Student: The target is a HEAT repeat domain-containing protein from Actinokineospora: MDDKSRAELLGIVRRGEVVSATDALLCIVLNEPDNRWVEQVVLECLEAGKTEAVRQLAVTCVGHIVRLHGELVDSRLRRKLDEYAKDPTYAGLVEAARDDIEVYERRGPF

The starting nanobody, numbered sequentially along its chain, is: QVQLQESGGGLVQAGGSLRLSCAASGSDHPILIMGWYRQAPGKQREFVAISSGSVPADAGSVKGRFTISRDNAKNTVYLQMNSLEPEDTAVYYCNVHDENGFYWGQGTQVTVSA

The two are predicted to dock like this:
């Protein structure tokens, strides 16, 4: 994505209503090739996401990052997964993300 | 109390096609994300495809053979599976996200014979 599109989508993630914010987060995660930047966006949502839906999607997106890029660069993402695993609202989402990590780490999409 | 109704699975010969459907009902909140996963015997659950809001996203290891689509008026997601191979044999699960969490369907069996 170009710099204008990244800034616009990130603004929607931070300040948008729940439907637009979840769409924008997923668009970033699925389409942005700079995985380090994507990891920072997802980490921000895990730490400070405005709604439960944004935080829930952010958990799922950790798995998508590994599926698409084969790695997690920032160790804080795994630590946040471990923290969220303790909350029953997120435990099932964490397990799905961990499944993706197990399948795709070090192998990428192919 | 989100309820998911999956359909469209079955037995098909290699090279054939199937279309899976999953209709979501009973949510008091907007349906945000809908998608498909699969699990073959003895393997971990595997991501297949995901769609959000008004713009479906096409992703996964089956690019070019499977297409996800969504009918927002019916809260229904579809998976069009073409050029099926025996390796596609699995239970396919619908996955739906609203503000309260993710919900999983009971799964529908797809069996592809040589």
């Amino acid at each position: 994505m170009d710099d204008k599109s990244r800034a616009e989508l990130l603004g929607i993630v931070r300040r948008g209503e729940v439907v637009s914010a979840t769409d924008a987060l997923l668009c970033i995660v699925l389409n942005e090739p700079d995985n380090r930047w994507v990891e920072q966006v997802v980490l921000e949502c895990l730490e400070a996401g405005k709604t439960e839906a944004v935080r829930q999607l952010a958990v799922t997106c950790v798995g998508h990052i590994v599926r698409l890029h084969g790695e997690l660069v920032d160790s804080r993402l795994r630590r946040k997964l471990d923290e969220y695993a303790k909350d029953p609202t997120y435990a099932g989402l964490v397990e799905a993300a961990r499944d993706d990590i197990e399948v795709y780490e070090r192998r990428g999409p192919f | 109390q989100v309820q998911l109704q999956e359909s469209g699975g079955g037995l098909v010969q290699a090279g054939g096609s199937l279309r899976l459907s999953c209709a979501a009902s009973g949510s008091d909140h907007p349906i945000l994300i809908m998608g498909w996963y699969r699990q073959a015997p003895g393997k971990q659950r595997e991501f297949v495809a995901i769609s959000s809001g008004s713009v479906p996203a096409d992703a996964g290891s089956v690019k070019g053979r499977f297409t996800i689509s969504r009918d927002n008026a019916k809260n229904t997601v579809y998976l069009q599976m073409n050029s099926l191979e025996p390796e596609d044999t699995a239970v396919y699960y619908c996955n739906v996200h609203d503000e309260n969490g993710f919900y999983w369907g009971q799964g529908t069996q797809v069996t592809v014979s040589a």

Tutor: Every structure and outcome here is a computed prediction, with nothing measured at the bench.

Student: What does p.Asn100Glu do in the binder's CDR3?

Tutor: Asn100 grazes target Gln56. Predicted binding is about the same with glutamate, which only brushes target Glu52 and Gln56. The starting design remains the template.

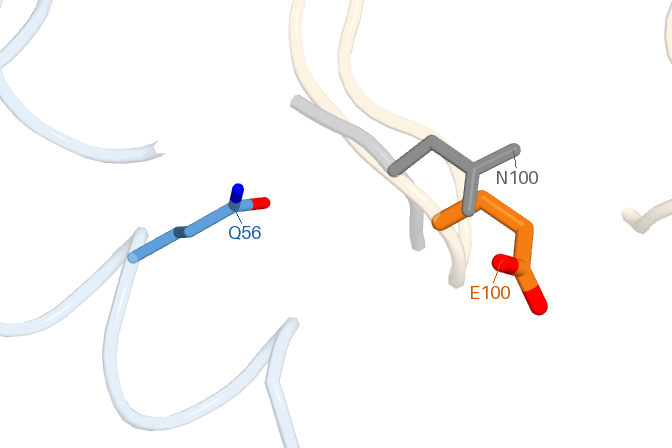
Substitution p.Asn100Glu beside target Gln56, with the old side chain gray, the new one orange and the target blue. In every panel, a dashed line is a polar contact in that particular model; the discussion ignores those that don't recur across predictions.

Student: And p.His97Leu, in the same loop?

Tutor: His97 hydrogen-bonds to target Gln56 and rests against target Leu57. This variant is predicted to bind far more tightly and becomes the template. Leu97 sits against target Ala53, while binder Phe102 gains packing and a backbone hydrogen bond with target Gln56. A nonpolar side chain probably fits better here, freeing that glutamine for another partner.

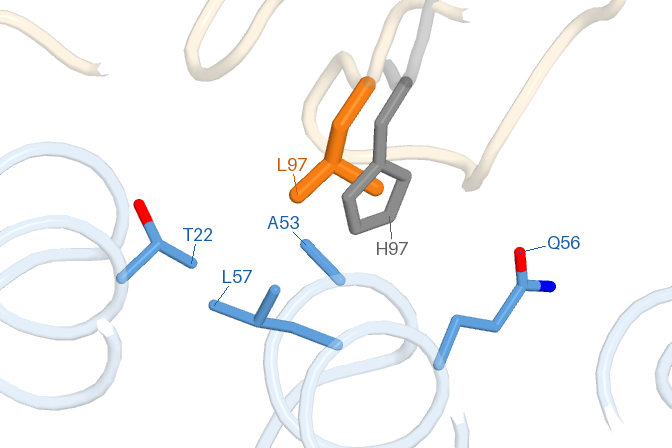
Substitution p.His97Leu with target Thr22, Ala53, Gln56 and Leu57.

Student: What about p.Pro56Ala in CDR2?

Tutor: Pro56 has no lasting target contact. The variant is predicted to bind better, so it is carried forward. Alanine only skims target Leu30, but binder Val55 now meets target Leu26, among other shifts. Removing proline's backbone constraint may let the loop settle.

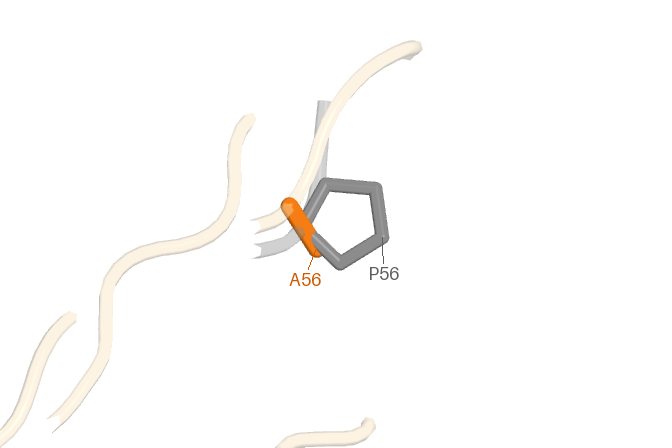
Substitution p.Pro56Ala in the binder.

Student: How does p.Ser52Asn fare?

Tutor: Ser52, in CDR2, nestles against target Asp23 and hydrogen-bonds to it. With asparagine, the nanobody is predicted to bind far more weakly. Asn52 keeps a bond to Asp23 and reaches target Leu26, but binder Pro30 and Leu32 lose contact with target Val19 and Val18, respectively. The extra bulk may displace CDR1, and serine stays.

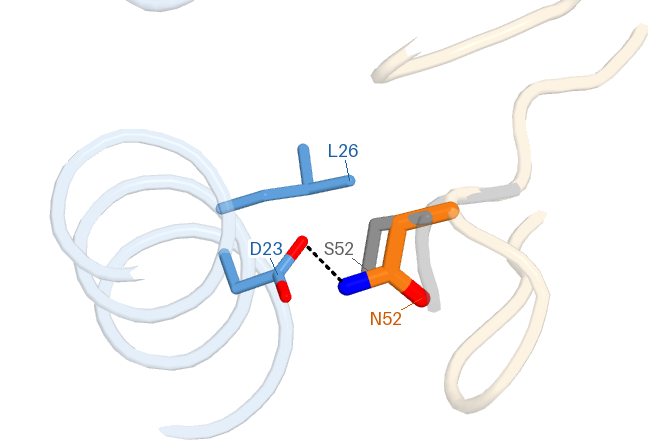
Substitution p.Ser52Asn with target Asp23 and Leu26.

Student: And next door, p.Gly53Ala?

Tutor: Gly53 lightly touches target Asp23. The prediction hardly moves, and glycine stays. Alanine makes the same faint contact, so its methyl group seems merely tolerated.

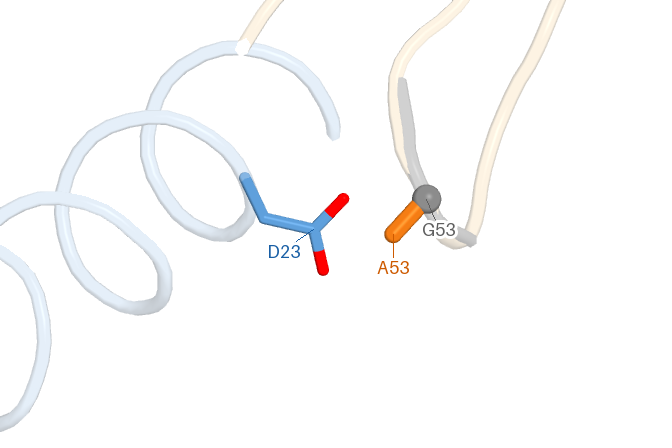
Substitution p.Gly53Ala beside target Asp23.

Student: What happens with p.Ser52Tyr?

Tutor: This replaces the serine bonded to target Asp23. The variant is predicted to bind far worse and is dropped. Tyrosine lies against target Asp23, Leu26 and Leu30 and bonds to the backbone of target Cys27. However, the Asp23 hydrogen bond disappears, as do those from binder Gln44 to target Asp99 and Glu102. Accommodating the ring probably shifts the wider interface.

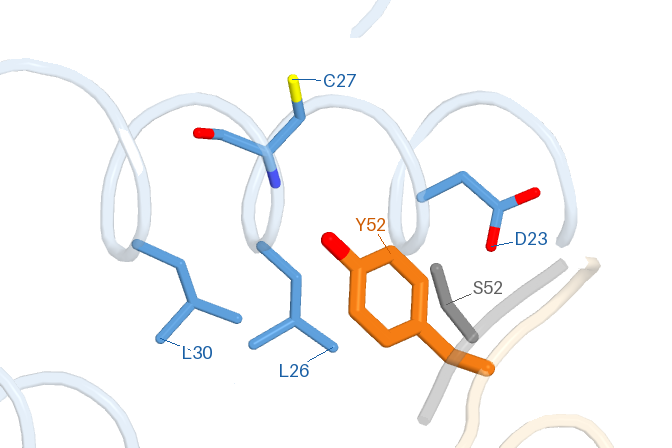
Substitution p.Ser52Tyr with target Asp23, Leu26, Cys27 and Leu30.

Student: What about p.Ala56Met?

Tutor: Ala56 skims target Leu30. Predicted binding is similar, so alanine stays. Methionine finds no steady partner, which fits the idea that losing proline is what matters here.

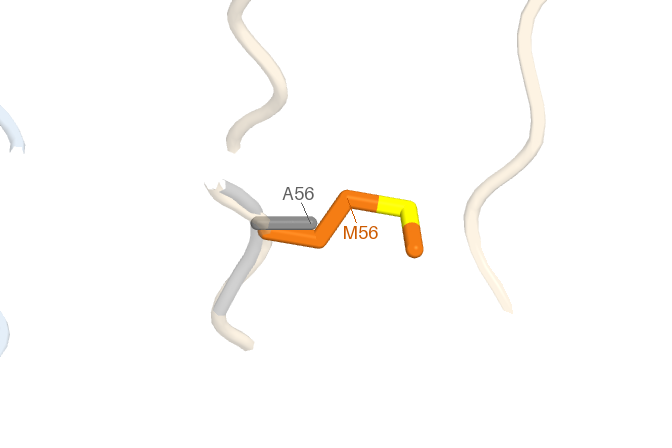
Substitution p.Ala56Met in the binder.

Student: And p.Asp98Asn in CDR3?

Tutor: Asp98 just reaches target Ala53. The variant is predicted to bind about as well and is not kept. Asparagine is equally peripheral, suggesting the charge matters little.

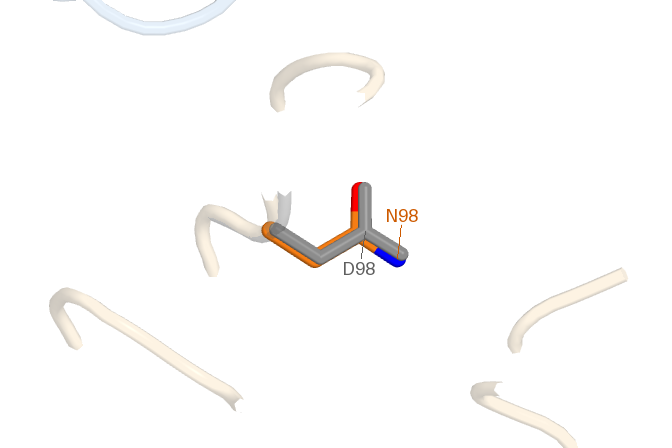
Substitution p.Asp98Asn in the binder.

Student: What does p.Glu99Asn do?

Tutor: Binder Glu99 leans on target Val18. Expected binding is essentially unchanged, and the template stands. Asparagine only grazes target Val18, Glu52 and Ala53, so glutamate's packing appears dispensable.

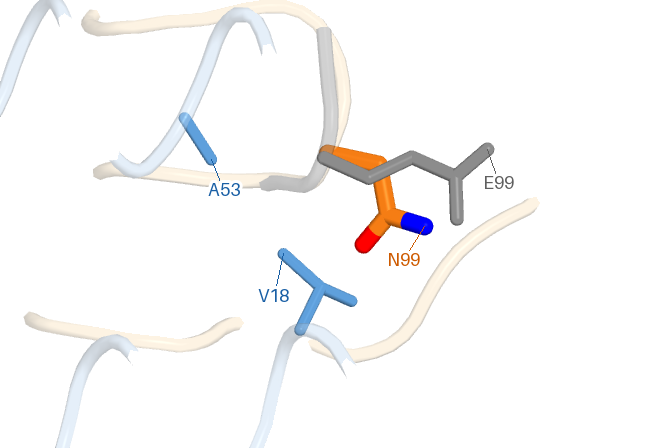
Substitution p.Glu99Asn with target Val18 and Ala53.

Student: How about p.Ala59Leu in CDR2?

Tutor: Ala59 brushes target Arg67 and Tyr104. The prediction is level with the template, which keeps alanine. Leucine does pack against Tyr104, apparently to little benefit.

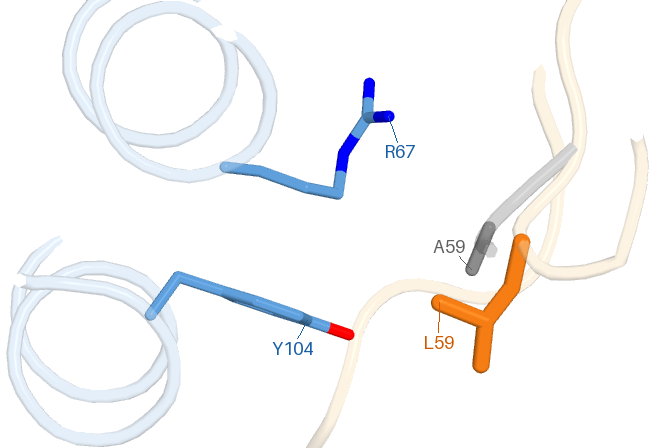
Substitution p.Ala59Leu with target Arg67 and Tyr104.

Student: And its neighbor, p.Asp58Tyr?

Tutor: Asp58 makes glancing contact with target Arg67. This variant is predicted to bind more tightly and becomes the template. Tyrosine's contact is just as faint, so local contacts do not explain the gain. Elsewhere, some contacts fade, while binder Arg45 forms a salt bridge with target Asp99 and binder Ile33 meets target Thr22. The effect may be indirect.

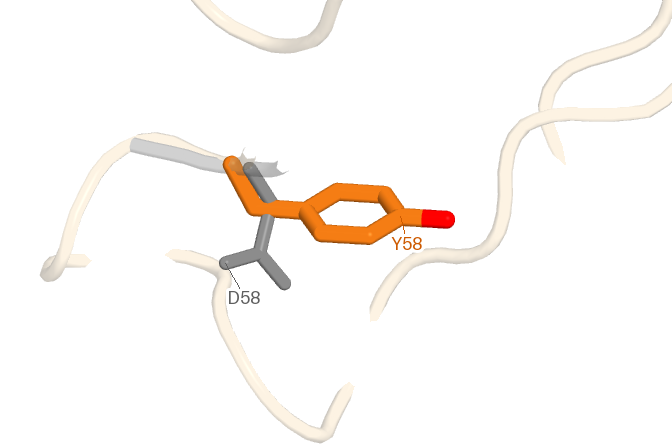
Substitution p.Asp58Tyr in the binder.

Student: What does p.Asn100Glu do on this template?

Tutor: Asn100 now skims target Glu52 and Gln56. Again predicted binding scarcely changes, and asparagine stays. Glutamate makes the same marginal contacts, probably too loose for its charge to count.

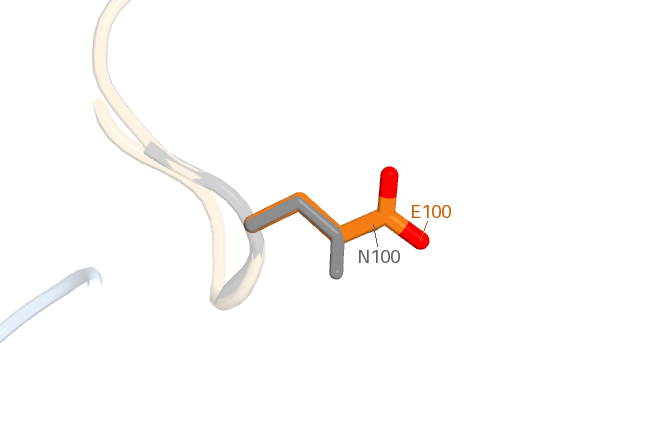
Substitution p.Asn100Glu in the binder.

Student: And p.Gly101Thr?

Tutor: Gly101, in CDR3, grazes target Gln56. The variant is predicted to bind far more weakly, so glycine remains. Threonine has no stable target contact, and binder Ile33 loses target Thr22. The contacts explain little, but the loop may need a backbone shape that a branched residue resists.

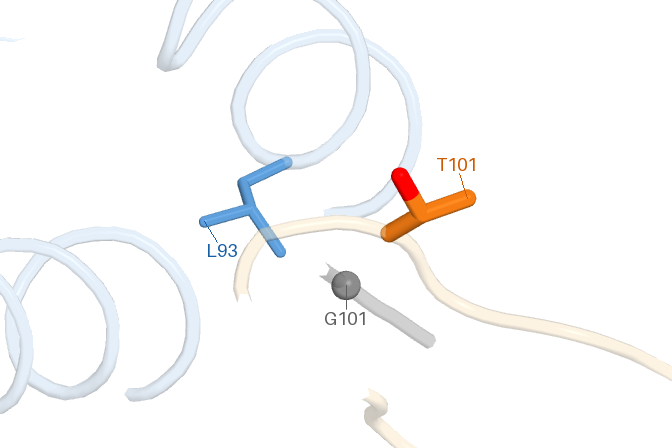
Substitution p.Gly101Thr near target Leu93, with the old binder overlaid on the new pose.

Student: What about p.Ser51Pro in CDR2?

Tutor: Ser51 lightly touches target Leu26. With proline, the nanobody is predicted to bind far worse, and serine is retained. The light touch persists, but binder Ile33, Arg45 and Ile50 lose target Thr22, Asp99 and His64, respectively. Proline restricts the backbone and removes its amide hydrogen, possibly distorting the binding face.

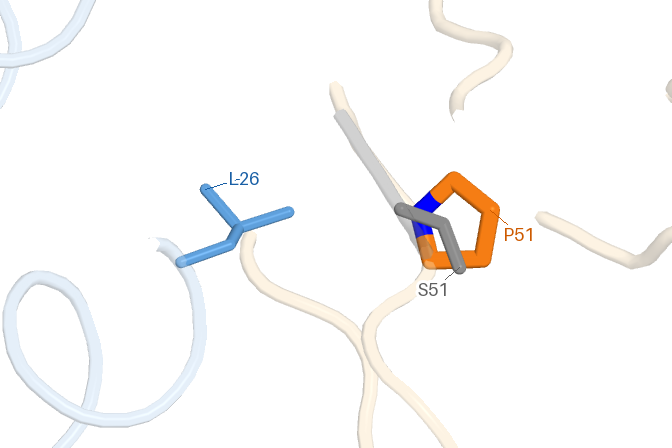
Substitution p.Ser51Pro beside target Leu26.

Student: How does p.Ile33Leu fare in CDR1?

Tutor: Ile33 packs against target Thr22, Leu26 and Leu57. The variant is predicted to bind worse and is set aside. Leu33 keeps both target leucines but misses Thr22, and binder Arg45 loses its salt bridge, although new backbone hydrogen bonds appear elsewhere. Isoleucine's branching near the backbone probably suits this patch better.

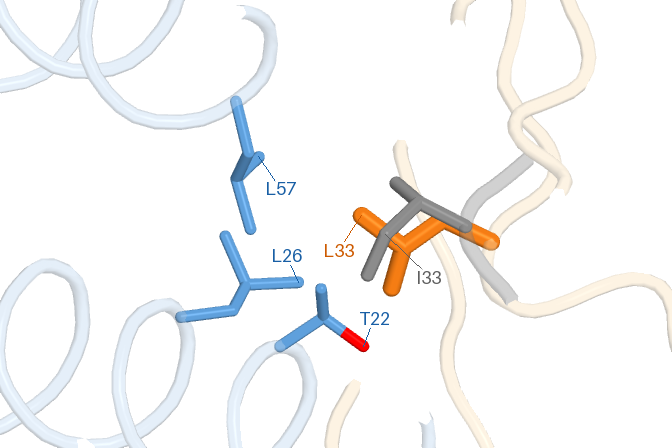
Substitution p.Ile33Leu with target Thr22, Leu26 and Leu57.

Student: And p.Ser52Arg?

Tutor: Ser52 still hydrogen-bonds to target Asp23. The variant is predicted to bind far more weakly, leaving the template unchanged. No reliable binding arrangement emerges, so arginine's contacts are unknown. Its charge might seem to suit aspartate, but as with asparagine and tyrosine, size is the likely problem.

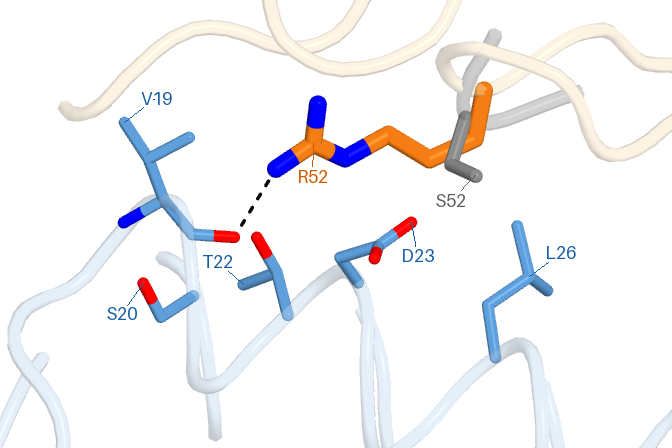
Substitution p.Ser52Arg with target Val19, Ser20, Thr22, Asp23 and Leu26.

Student: What does p.Leu97Val do?

Tutor: Leu97 touches both Thr22 and Ala53 of the target in this template. Valine is predicted to make binding far worse, so leucine stays. Val97 retains only Ala53, and binder Phe102 loses target Leu57. Being nonpolar seems insufficient without leucine's reach.

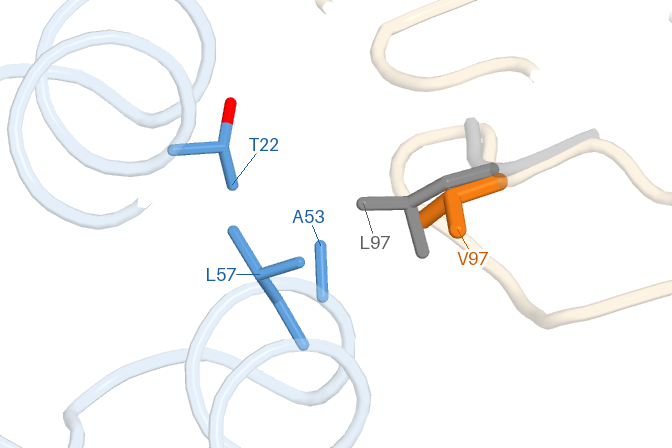
Substitution p.Leu97Val with target Thr22, Ala53 and Leu57.

Student: Which design is best overall?

Tutor: It carries p.His97Leu + p.Pro56Ala + p.Asp58Tyr, has a confidently modelled interface and is predicted to bind far more tightly than the start: QVQLQESGGGLVQAGGSLRLSCAASGSDHPILIMGWYRQAPGKQREFVAISSGSVAAYAGSVKGRFTISRDNAKNTVYLQMNSLEPEDTAVYYCNVLDENGFYWGQGTQVTVSA

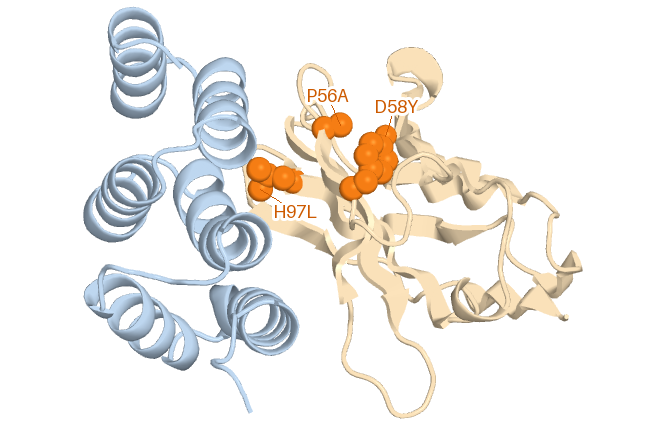
The final complex, with the target pale blue, the binder pale orange and the substituted side chains as orange spheres.

Student: So what does this target want from a binder?

Tutor: The predictions favor well-fitted nonpolar side chains against its helices. Binder Leu97 covers target Thr22 and Ala53, binder Ile33 covers target Thr22, Leu26 and Leu57, and binder Phe102 covers target Gln56, Leu57 and Leu93. Binder Leu32, Phe47, Ile50 and Val55 extend this surface, though they, like Phe102, are never varied.

The modelled polar anchors include the binder's small Ser52 on target Asp23, and its framework Gln44 and Arg45 on target Glu102 and Asp99. In the binder's CDR2, alanine or methionine is favored over proline at 56, and tyrosine over aspartate at 58, despite little direct contact.

The substitutions at binder positions 53, 59 and 98 to 100 make little predicted difference. The predictions favor avoiding bulk at 52, proline at 51 and threonine in place of Gly101, along with even the conservative swaps to leucine at 33 and valine at 97.